The target is a DUF3786 domain-containing protein from an unclassified Dehalobacter.

Target sequence: MHYEFIRAKLKDCDPVEISRKSGATYDRQKQEFHVLLMGTTYFVSYPSGEICDSDGAKITNFPVITLLLRYLVNAKGTAPTQRDITYREVSGGQVYYPNFYGRCIMRLARMFGKDFPALERAMQKLNAVKTTHGDLSYRFQFINNIYVTFILWNGDEEFATGANILFDANTLDYFNAEDHAVVCDIALSFLKELAK

Starting minibinder sequence: MTKRERKNLLKIAERYMLDPGDREFRRKLMKRIERYEGEFTPEEREFFKGVKAYLRKMDKNPFDLKLAYKMIDELTEPLRAAGRKLDQ

Computed backbone of the complex, before any changes:
């Protein structure tokens, strides 16, 4: 499995350093990290890297498993900067931008562009902060130290509804270009469920 | 040109400055600016002149969101200042 490679790396890491750099709490007695992802707490066993939800059930969502493990292994501890970047500014992001646009930006616009109240309901459950970009925008905590901003525009008779996605600049110290796209995929999936 | 139409055009210009890759969007934006430019206030005229200059520079440079925001702030300040004077 692809995430088995990252699990092997986890066991070589010091859990105290992981906790410091990721902001995840490490429970020494239970030997597990407590990681908050989109308002949901996940429990990551150390050193095995097995992940359970709050009911103790092993999760099987492979994108979420992979992202949680990569976050813990690769976190550098850089605090939020309050300065945003776009995907184009991530290393490799300019080349991969057409894929990111279709995969993430267009999906955001399709999911919420004609239903702003749905996004508002979901973001309120995350305690996200409304911002002043576009016609509707929110800055939300994705995972611990990682903040993302989703922006929507209504458009008009000549310009379709649209979106943009911004990342706090500290994400460069946690995530590569593919990870940034996966962050958006996961965020959108969680927001869809929260908007119900 | 209504107040709503002015606000929407400004928002559409800012939207494109933050994501300037779509050529069809740019064409539509430029056509709409040209359609209404005879109705612009002096502040709006300078704003859209600045948008065009910015986009020409960005055609030859990598995208930089920090620069985009700086330019948006600089270009919109005269509009905000004019609005504050009218509200006094």
């Amino acid at each position: 499995m692809h995430y088995e490679f990252i699990r092997a790396k986890l066991k070589d890491c010091d859990p105290v350093e992981i906790s410091r750099k990721s902001g995840a709490t490490y429970d020494r007695q239970k030997q597990e990290f407590h990681v908050l992802l989109m308002g949901t707490t996940y429990f990551v066993s150390y050193p095995s890297g097995e992940i359970c939800d709050s009911d103790g059930a092993k999760i099987t969502n492979f994108p979420v498993i992979t992202l949680l493990l990569r976050y813990l292994v690769n976190a550098k501890g850089t605090a939020p900067t309050q300065r945003d970047i776009t995907y184009r500014e991530v290393s490799g992001g300019q080349v991969y931008y057409p894929n990111f646009y279709g995969r993430c930006i267009m999906r955001l616009a399709r999911m919420f562009g004609k239903d702003f109240p749905a996004l508002e309901r979901a973001m309120q459950k995350l305690n996200a902060v409304k911002t002043t970009h576009g016609d509707l925008s929110y800055r939300f905590q994705f995972i611990n130290n990682i903040y993302v901003t989703f922006i929507l525009w209504n458009g008009d008779e000549e310009f379709a509804t649209g979106a943009n996605i911004l990342f706090d600049a500290n994400t460069l110290d946690y995530f590569n270009a593919e990870d940034h796209a996966v962050v958006c995929d996961i965020a959108l999936s969680f927001l869809k469920e929260l908007a119900k | 040109m209504t107040k709503r139409e002015r606000k929407n055009l400004l928002k559409i210009a800012e939207r494109y400055m933050l994501d300037p890759g779509d050529r069809e969007f740019r064409r539509k934006l430029m056509k709409r600016i040209e359609r209404y430019e005879g109705e612009f206030t002096p502040e709006e005229r300078e704003f859209f002149k600045g948008v065009k200059a910015y986009l020409r520079k960005m055609d030859k440079n990598p995208f930089d969101l920090k620069l985009a925001y700086k330019m948006i702030d600089e270009l919109t300040e005269p509009l905000r200042a004019a609005g504050r004077k009218l509200d006094q």

All structures and outcomes described here are a model's predictions and have not been verified by measurement.

## Step 1: Arg32

After mutating binder arginine 32 to lysine, is the binder predicted to hold the target more or less avidly?

Result: More avidly, it seems, and this variant becomes the current lead. In helix 2, Arg32 forms salt bridges with target Asp156 and Glu158 and rests against Phe159. Lysine leaves Phe159, keeps those bridges and adds Glu157. A closer fit to this acidic loop may help, though helix 1 also gains contacts.

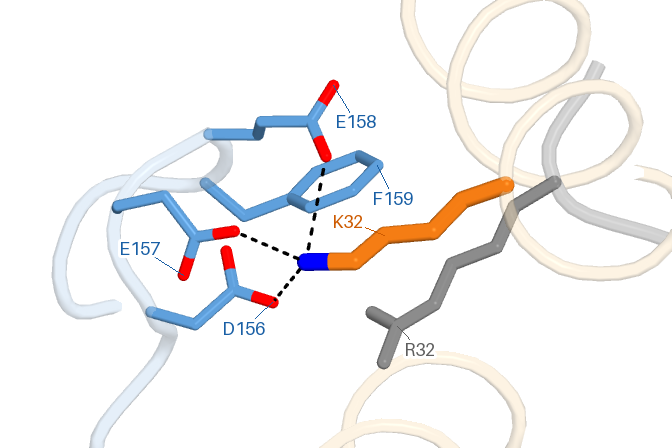
Binder arginine 32 (gray) to lysine (orange), with target Asp156, Glu157, Glu158 and Phe159 in blue. The close-ups each come from a single predicted structure, whose polar contacts are dashed; the description keeps to bonds found in a majority of the models.

## Step 2: Lys32

You are deciding whether to order the binder with lysine 32 changed to asparagine. Is it expected to bind better or worse than the current lead?

Result: Neither; it is about the same, so Lys32 stays. The salt bridges give way to a hydrogen bond with target Glu158, and the binder shifts, bringing helix 4 against target Arg88 and Glu89. A neutral polar residue seems adequate, perhaps because the new contacts compensate.

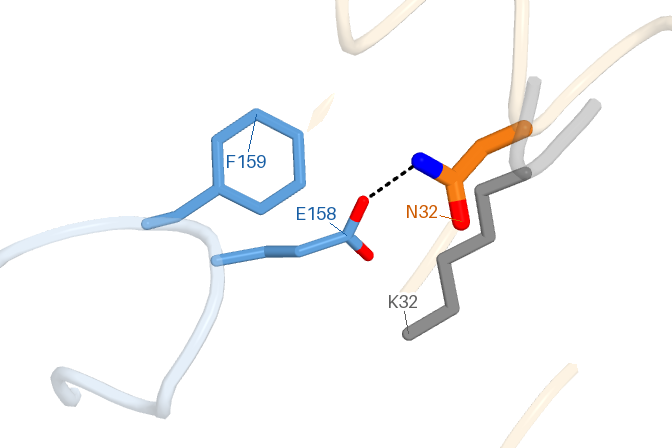
Binder lysine 32 to asparagine near target Glu158 and Phe159, with the old binder laid onto the new pose.

## Step 3: Leu18

How would you characterise the predicted effect on binding of binder leucine 18 to aspartate?

Result: Very unfavourable, and Leu18 stays. This helix 1 leucine lies against target Trp153 while its backbone hydrogen-bonds to Asn164. Aspartate still bonds to Asn164 but loses the tryptophan contact. The likely cost is putting a charge where a hydrophobic side chain covers an aromatic ring.

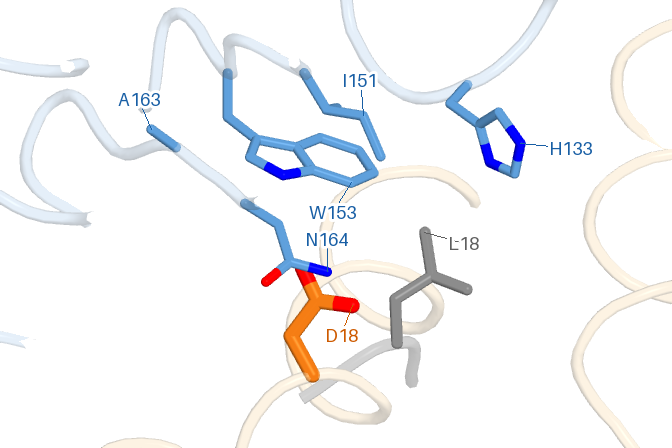
Binder leucine 18 to aspartate, with target His133, Ile151, Trp153 and Asn164.

## Step 4: Lys11

Which tag fits the modelled binding after binder lysine 11 to glutamate: better, worse or tie?

Result: Worse, so Lys11 stays. Both versions of this helix 1 residue contact target Gly134 and Trp153. However, lysine lies against target Asp135, and glutamate brings a negative charge close to that acid. Repulsion is a plausible cause.

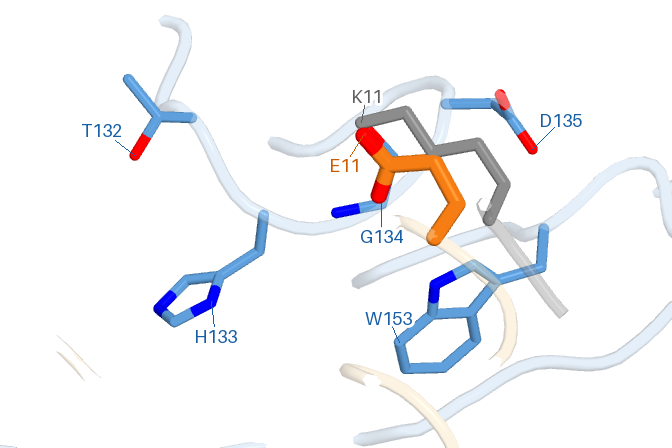
Binder lysine 11 to glutamate, with target Gly134, Asp135 and Trp153.

## Step 5: Lys32

Which word describes predicted binding after binder lysine 32 to isoleucine: stronger or weaker?

Result: Much weaker, and the lead keeps Lys32. Isoleucine touches target Phe159, but the salt bridges to Asp156, Glu157 and Glu158 disappear and the binder shifts. Since uncharged asparagine is tolerated, the problem is probably the lack of any polar group here to partner the acidic loop.

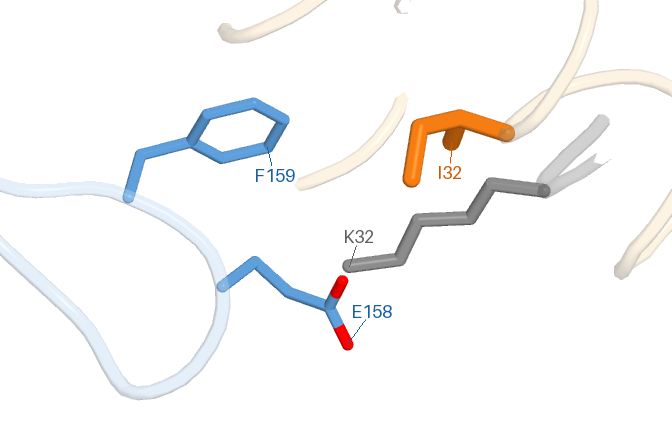
Binder lysine 32 to isoleucine near target Glu158 and Phe159, with the old binder laid onto the new pose.

## Step 6: Ile12

After mutating binder isoleucine 12 to lysine, is the target expected to be bound more or less avidly?

Result: Far less avidly, it seems, and the mutation is dropped. In helix 1, Ile12 nestles against target Gly155, Asp156 and Phe159. Lysine retains Phe159 and forms a salt bridge with Asp156, while neighbouring binder Lys11 rearranges its contacts. The new bridge may not repay the cost of placing a charge at a hydrophobic contact.

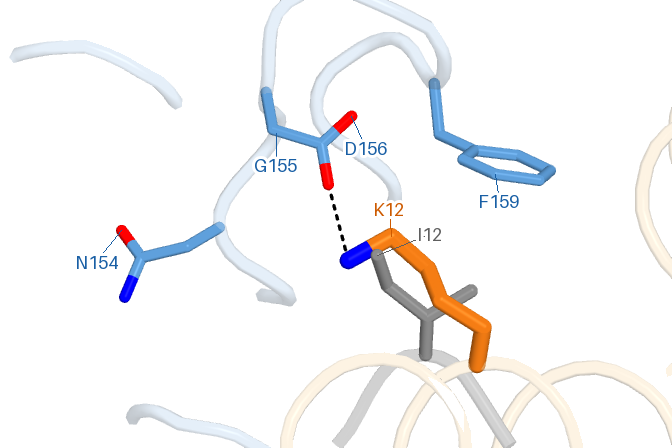
Binder isoleucine 12 to lysine, with target Gly155, Asp156 and Phe159.

## Step 7: Ile12 and Tyr16

You could order a binder combining isoleucine 12 to leucine with tyrosine 16 to phenylalanine. Is it predicted to bind better or worse than the current lead?

Result: Better, and both mutations are carried forward. Leu12 keeps target Phe159 but lets go of Gly155 and Asp156, and binder Asn8 now hydrogen-bonds to that aspartate. Binder Glu14 and Phe63 gain hydrogen bonds to target His133 and Gln94, respectively. Position 16, also in helix 1, has no lasting target contact in either form. Neither mutation can be credited alone.

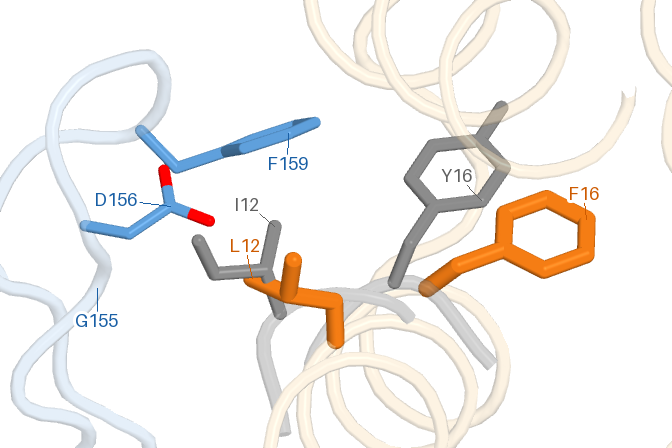
Binder isoleucine 12 to leucine and tyrosine 16 to phenylalanine, with target Gly155, Asp156 and Phe159.

## Step 8: Lys32

How would you characterise the computed effect of returning binder lysine 32 to arginine?

Result: Neutral; predicted binding is essentially unaltered, and Lys32 stays. Both residues pair with target Asp156 and Glu158, and arginine also leans on Phe159. Lysine's advantage in step 1 therefore seems to depend on the surrounding sequence.

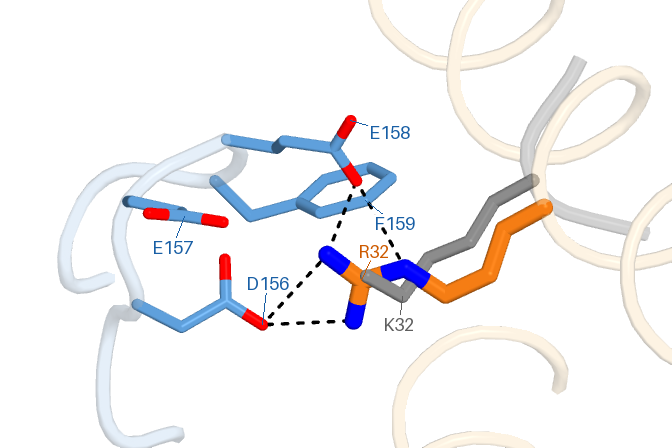
Binder lysine 32 to arginine, with target Asp156, Glu157, Glu158 and Phe159.

## Step 9: Asp19

Better, worse or tie: how would you tag predicted binding after binder aspartate 19 to serine?

Result: Worse by a wide margin, so Asp19 stays. This residue, in the loop after helix 1, hydrogen-bonds to target Tyr97 in both forms, so the contacts do not explain the drop. Its charge may matter, since it pairs with target Arg88 in the starting design.

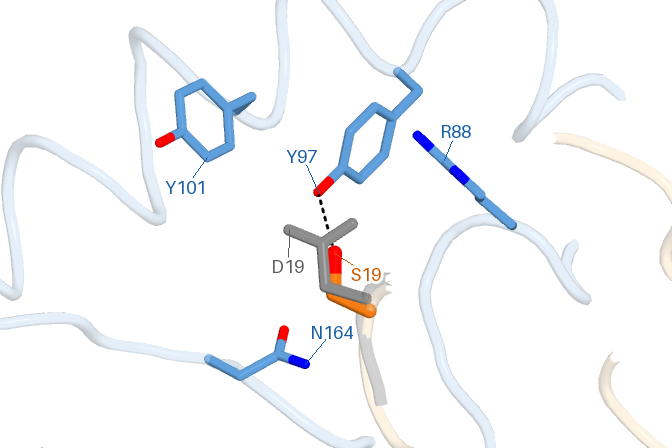
Binder aspartate 19 to serine, with target Arg88, Tyr97, Tyr101 and Asn164.

## Step 10: Glu14 and Arg80

With binder glutamate 14 to asparagine and arginine 80 to proline together, is modelled binding stronger or weaker?

Result: Much weaker, and neither is kept. In helix 1, Glu14 hydrogen-bonds to target His133 and the Gly134 backbone and lies against Trp153, whereas Asn14 only grazes that tryptophan. Position 80 has no stable target contact before or after, but proline could disrupt helix 4. This step alone cannot separate the effects.

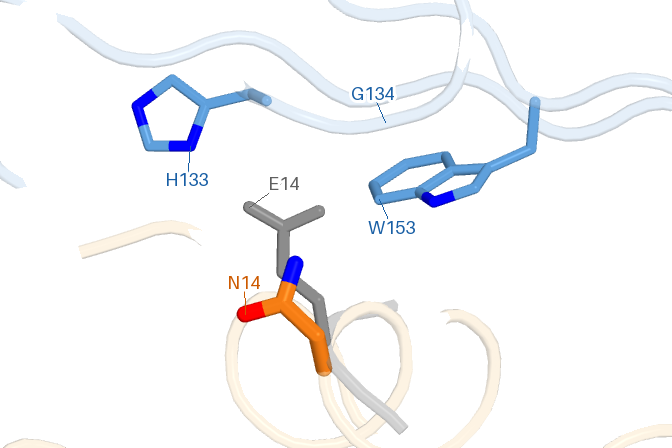
Binder glutamate 14 to asparagine, with target His133, Gly134 and Trp153.

## Step 11: Arg15

After mutating binder arginine 15 to leucine, does the modelled binder hold the target more or less avidly?

Result: Far less avidly, it seems, so Arg15 stays. Leucine preserves this helix 1 position's contact with target Trp153 but cannot reproduce arginine's hydrogen bond to the Ala160 backbone. That bond probably helps anchor the target loop.

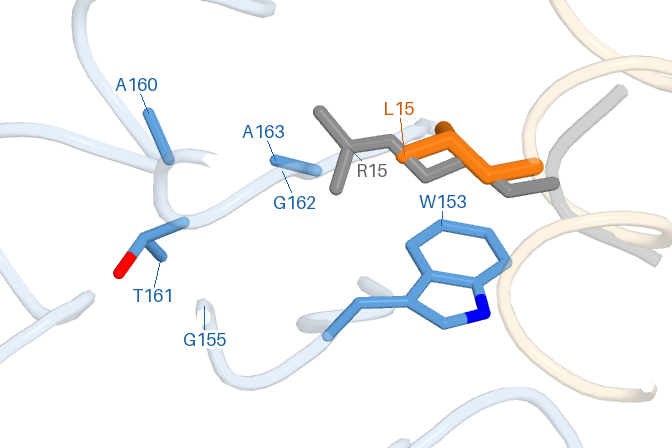
Binder arginine 15 to leucine, with target Trp153, Ala160, Thr161 and Gly162.

## Step 12: Tyr69

Suppose you order the binder with tyrosine 69 changed to arginine. Should you expect better or worse binding than the current lead's?

Result: Better; predicted binding improves, and Arg69 joins the lead. In helix 4, tyrosine hydrogen-bonds to target Arg83. Arginine instead forms a salt bridge with target Glu89 and a hydrogen bond to the Asp84 backbone. These gains appear to outweigh its closeness to the positive Arg83.

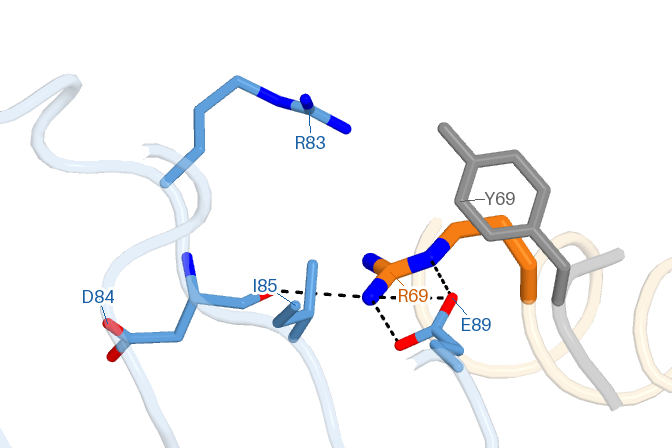
Binder tyrosine 69 to arginine, with target Arg83, Asp84, Ile85 and Glu89.

## Step 13: Glu14 and Arg69

How would you characterise the joint effect of binder glutamate 14 to alanine and arginine 69 to lysine?

Result: Very unfavourable; predicted binding suffers, and the lead stands. Ala14 loses the contacts with target His133, Gly134 and Trp153. Lys69 touches target Glu89 but lacks the salt bridge and the bond to Asp84, despite keeping the charge. Either mutation, or both, could be responsible.

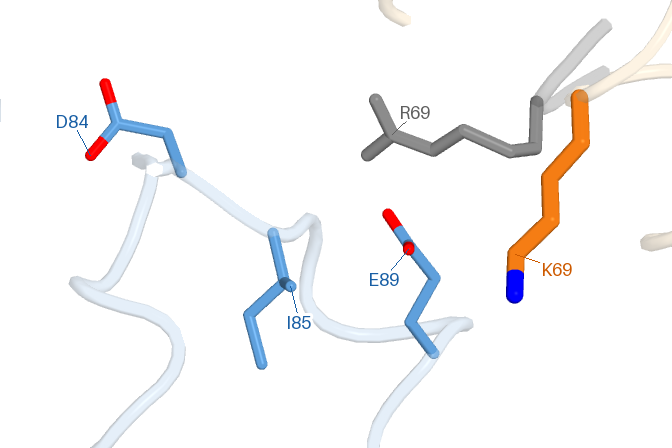
Binder arginine 69 to lysine, with target Asp84, Ile85 and Glu89.

## Step 14: Glu14 and Arg69

Which tag fits computed binding after binder glutamate 14 to tyrosine and arginine 69 to tyrosine: better, worse or tie?

Result: Far worse, and both are dropped. Tyr14 retains only a hydrogen bond to target His133. Tyr69 replaces the salt bridge to target Glu89 with a hydrogen bond and packing, and loses Asp84. Undoing step 12 probably contributes, but each mutation's share is unknown.

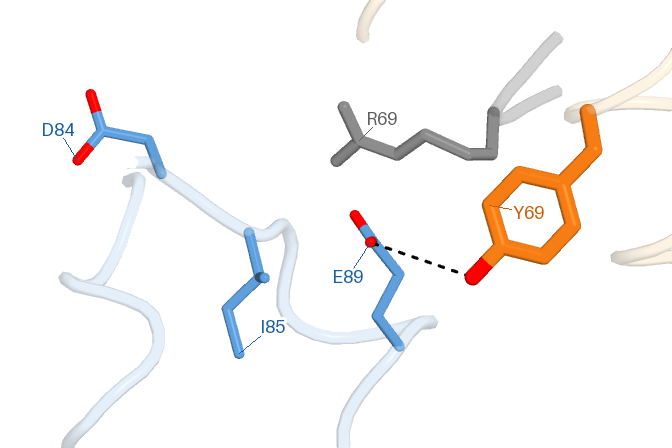
Binder arginine 69 to tyrosine, with target Asp84, Ile85 and Glu89.

## Step 15: Glu14

For binder glutamate 14 to asparagine on its own, is predicted binding stronger or weaker?

Result: Neither; it is about equal, and Glu14 stays. Here asparagine keeps the hydrogen bonds to target His133 and the Gly134 backbone, suggesting that these matter more than charge. This casts suspicion on the proline in step 10, although the lead has since gained Arg69.

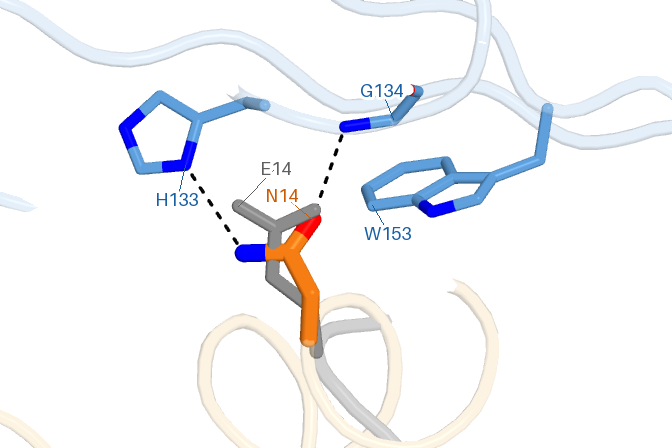
Binder glutamate 14 to asparagine, beside target His133, Gly134 and Trp153.

## Step 16: Phe63

After mutating binder phenylalanine 63 to aspartate, is binding predicted to be more or less avid?

Result: Apparently neither, so Phe63 stays. In the loop before helix 4, phenylalanine rests against target Arg88, whereas aspartate forms a salt bridge with it. The binder's backbone bond to target Gln94 persists. The two ways of engaging arginine seem comparable.

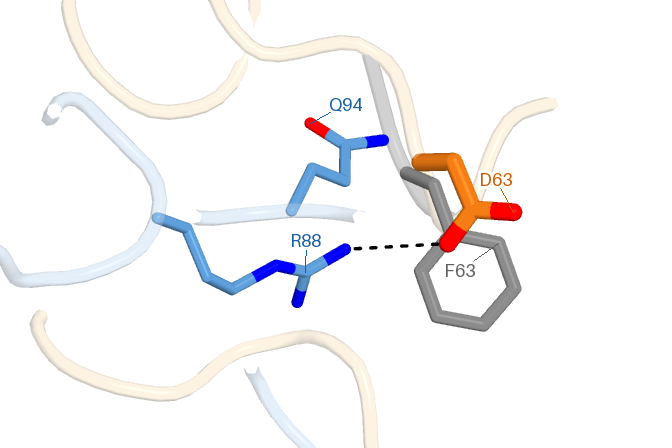
Binder phenylalanine 63 to aspartate, with target Arg88 and Gln94.

## Step 17: Leu12

You are considering ordering the binder with leucine 12 changed to methionine. Is it expected to bind better or worse than the current lead?

Result: Neither; it is about the same, and Leu12 stays. Methionine keeps target Phe159 and also reaches Trp153 and Gly155, while binder Lys28 and Lys32 lose some contact with the acidic loop. The position appears to accept several hydrophobic shapes.

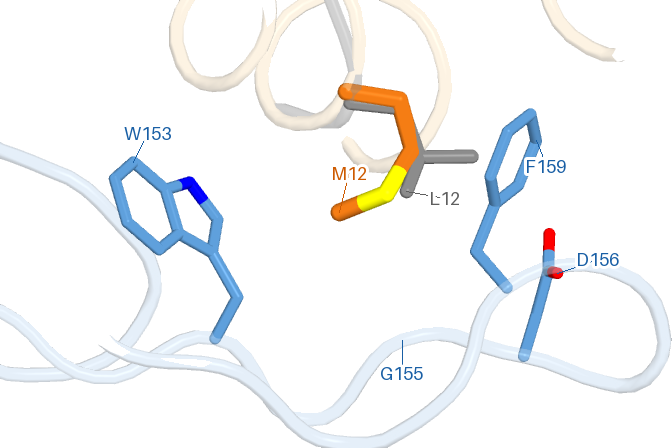
Binder leucine 12 to methionine, with target Trp153, Gly155, Asp156 and Phe159.

## What the target wants

The best design overall carries arginine 32 to lysine, isoleucine 12 to leucine, tyrosine 16 to phenylalanine and tyrosine 69 to arginine. It is predicted to bind far better than the start, with a confidently modelled interface.

Final sequence: MTKRERKNLLKLAERFMLDPGDREFRRKLMKKIERYEGEFTPEEREFFKGVKAYLRKMDKNPFDLKLARKMIDELTEPLRAAGRKLDQ

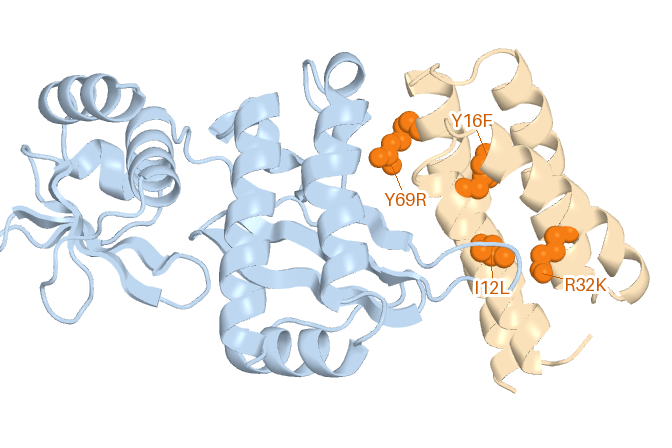
The final complex, with the target pale blue, the binder pale orange and side chains that differ from the start as orange spheres.

The predictions favour hydrophobic cover for the target's aromatic residues: binder Leu18 on target Trp153, and leucine or methionine at binder position 12, alongside Phe25, on target Phe159. Around these, they favour binder Lys11 near target Asp135, binder Arg15 bonding to the target's Ala160 backbone, and binder Asp19 by target Tyr97. Glutamate or asparagine can serve at binder position 14, bonding to target His133 and Gly134.

The target's acidic loop, Asp156 to Glu158, is met by binder Lys28, Lys32 and Arg35, and position 32 also tolerates arginine or asparagine. Elsewhere, the predictions favour binder Arg69 against target Glu89 and Asp84, while binder position 63 can engage target Arg88 with either phenylalanine or aspartate.

On the binder, the predictions argue against lysine at 12, an acid at 11 or 18, a purely hydrophobic residue at 15 or 32, and serine at 19. Proline at 80, alanine or tyrosine at 14 and lysine at 69 are also suspect, though each appears only alongside another mutation.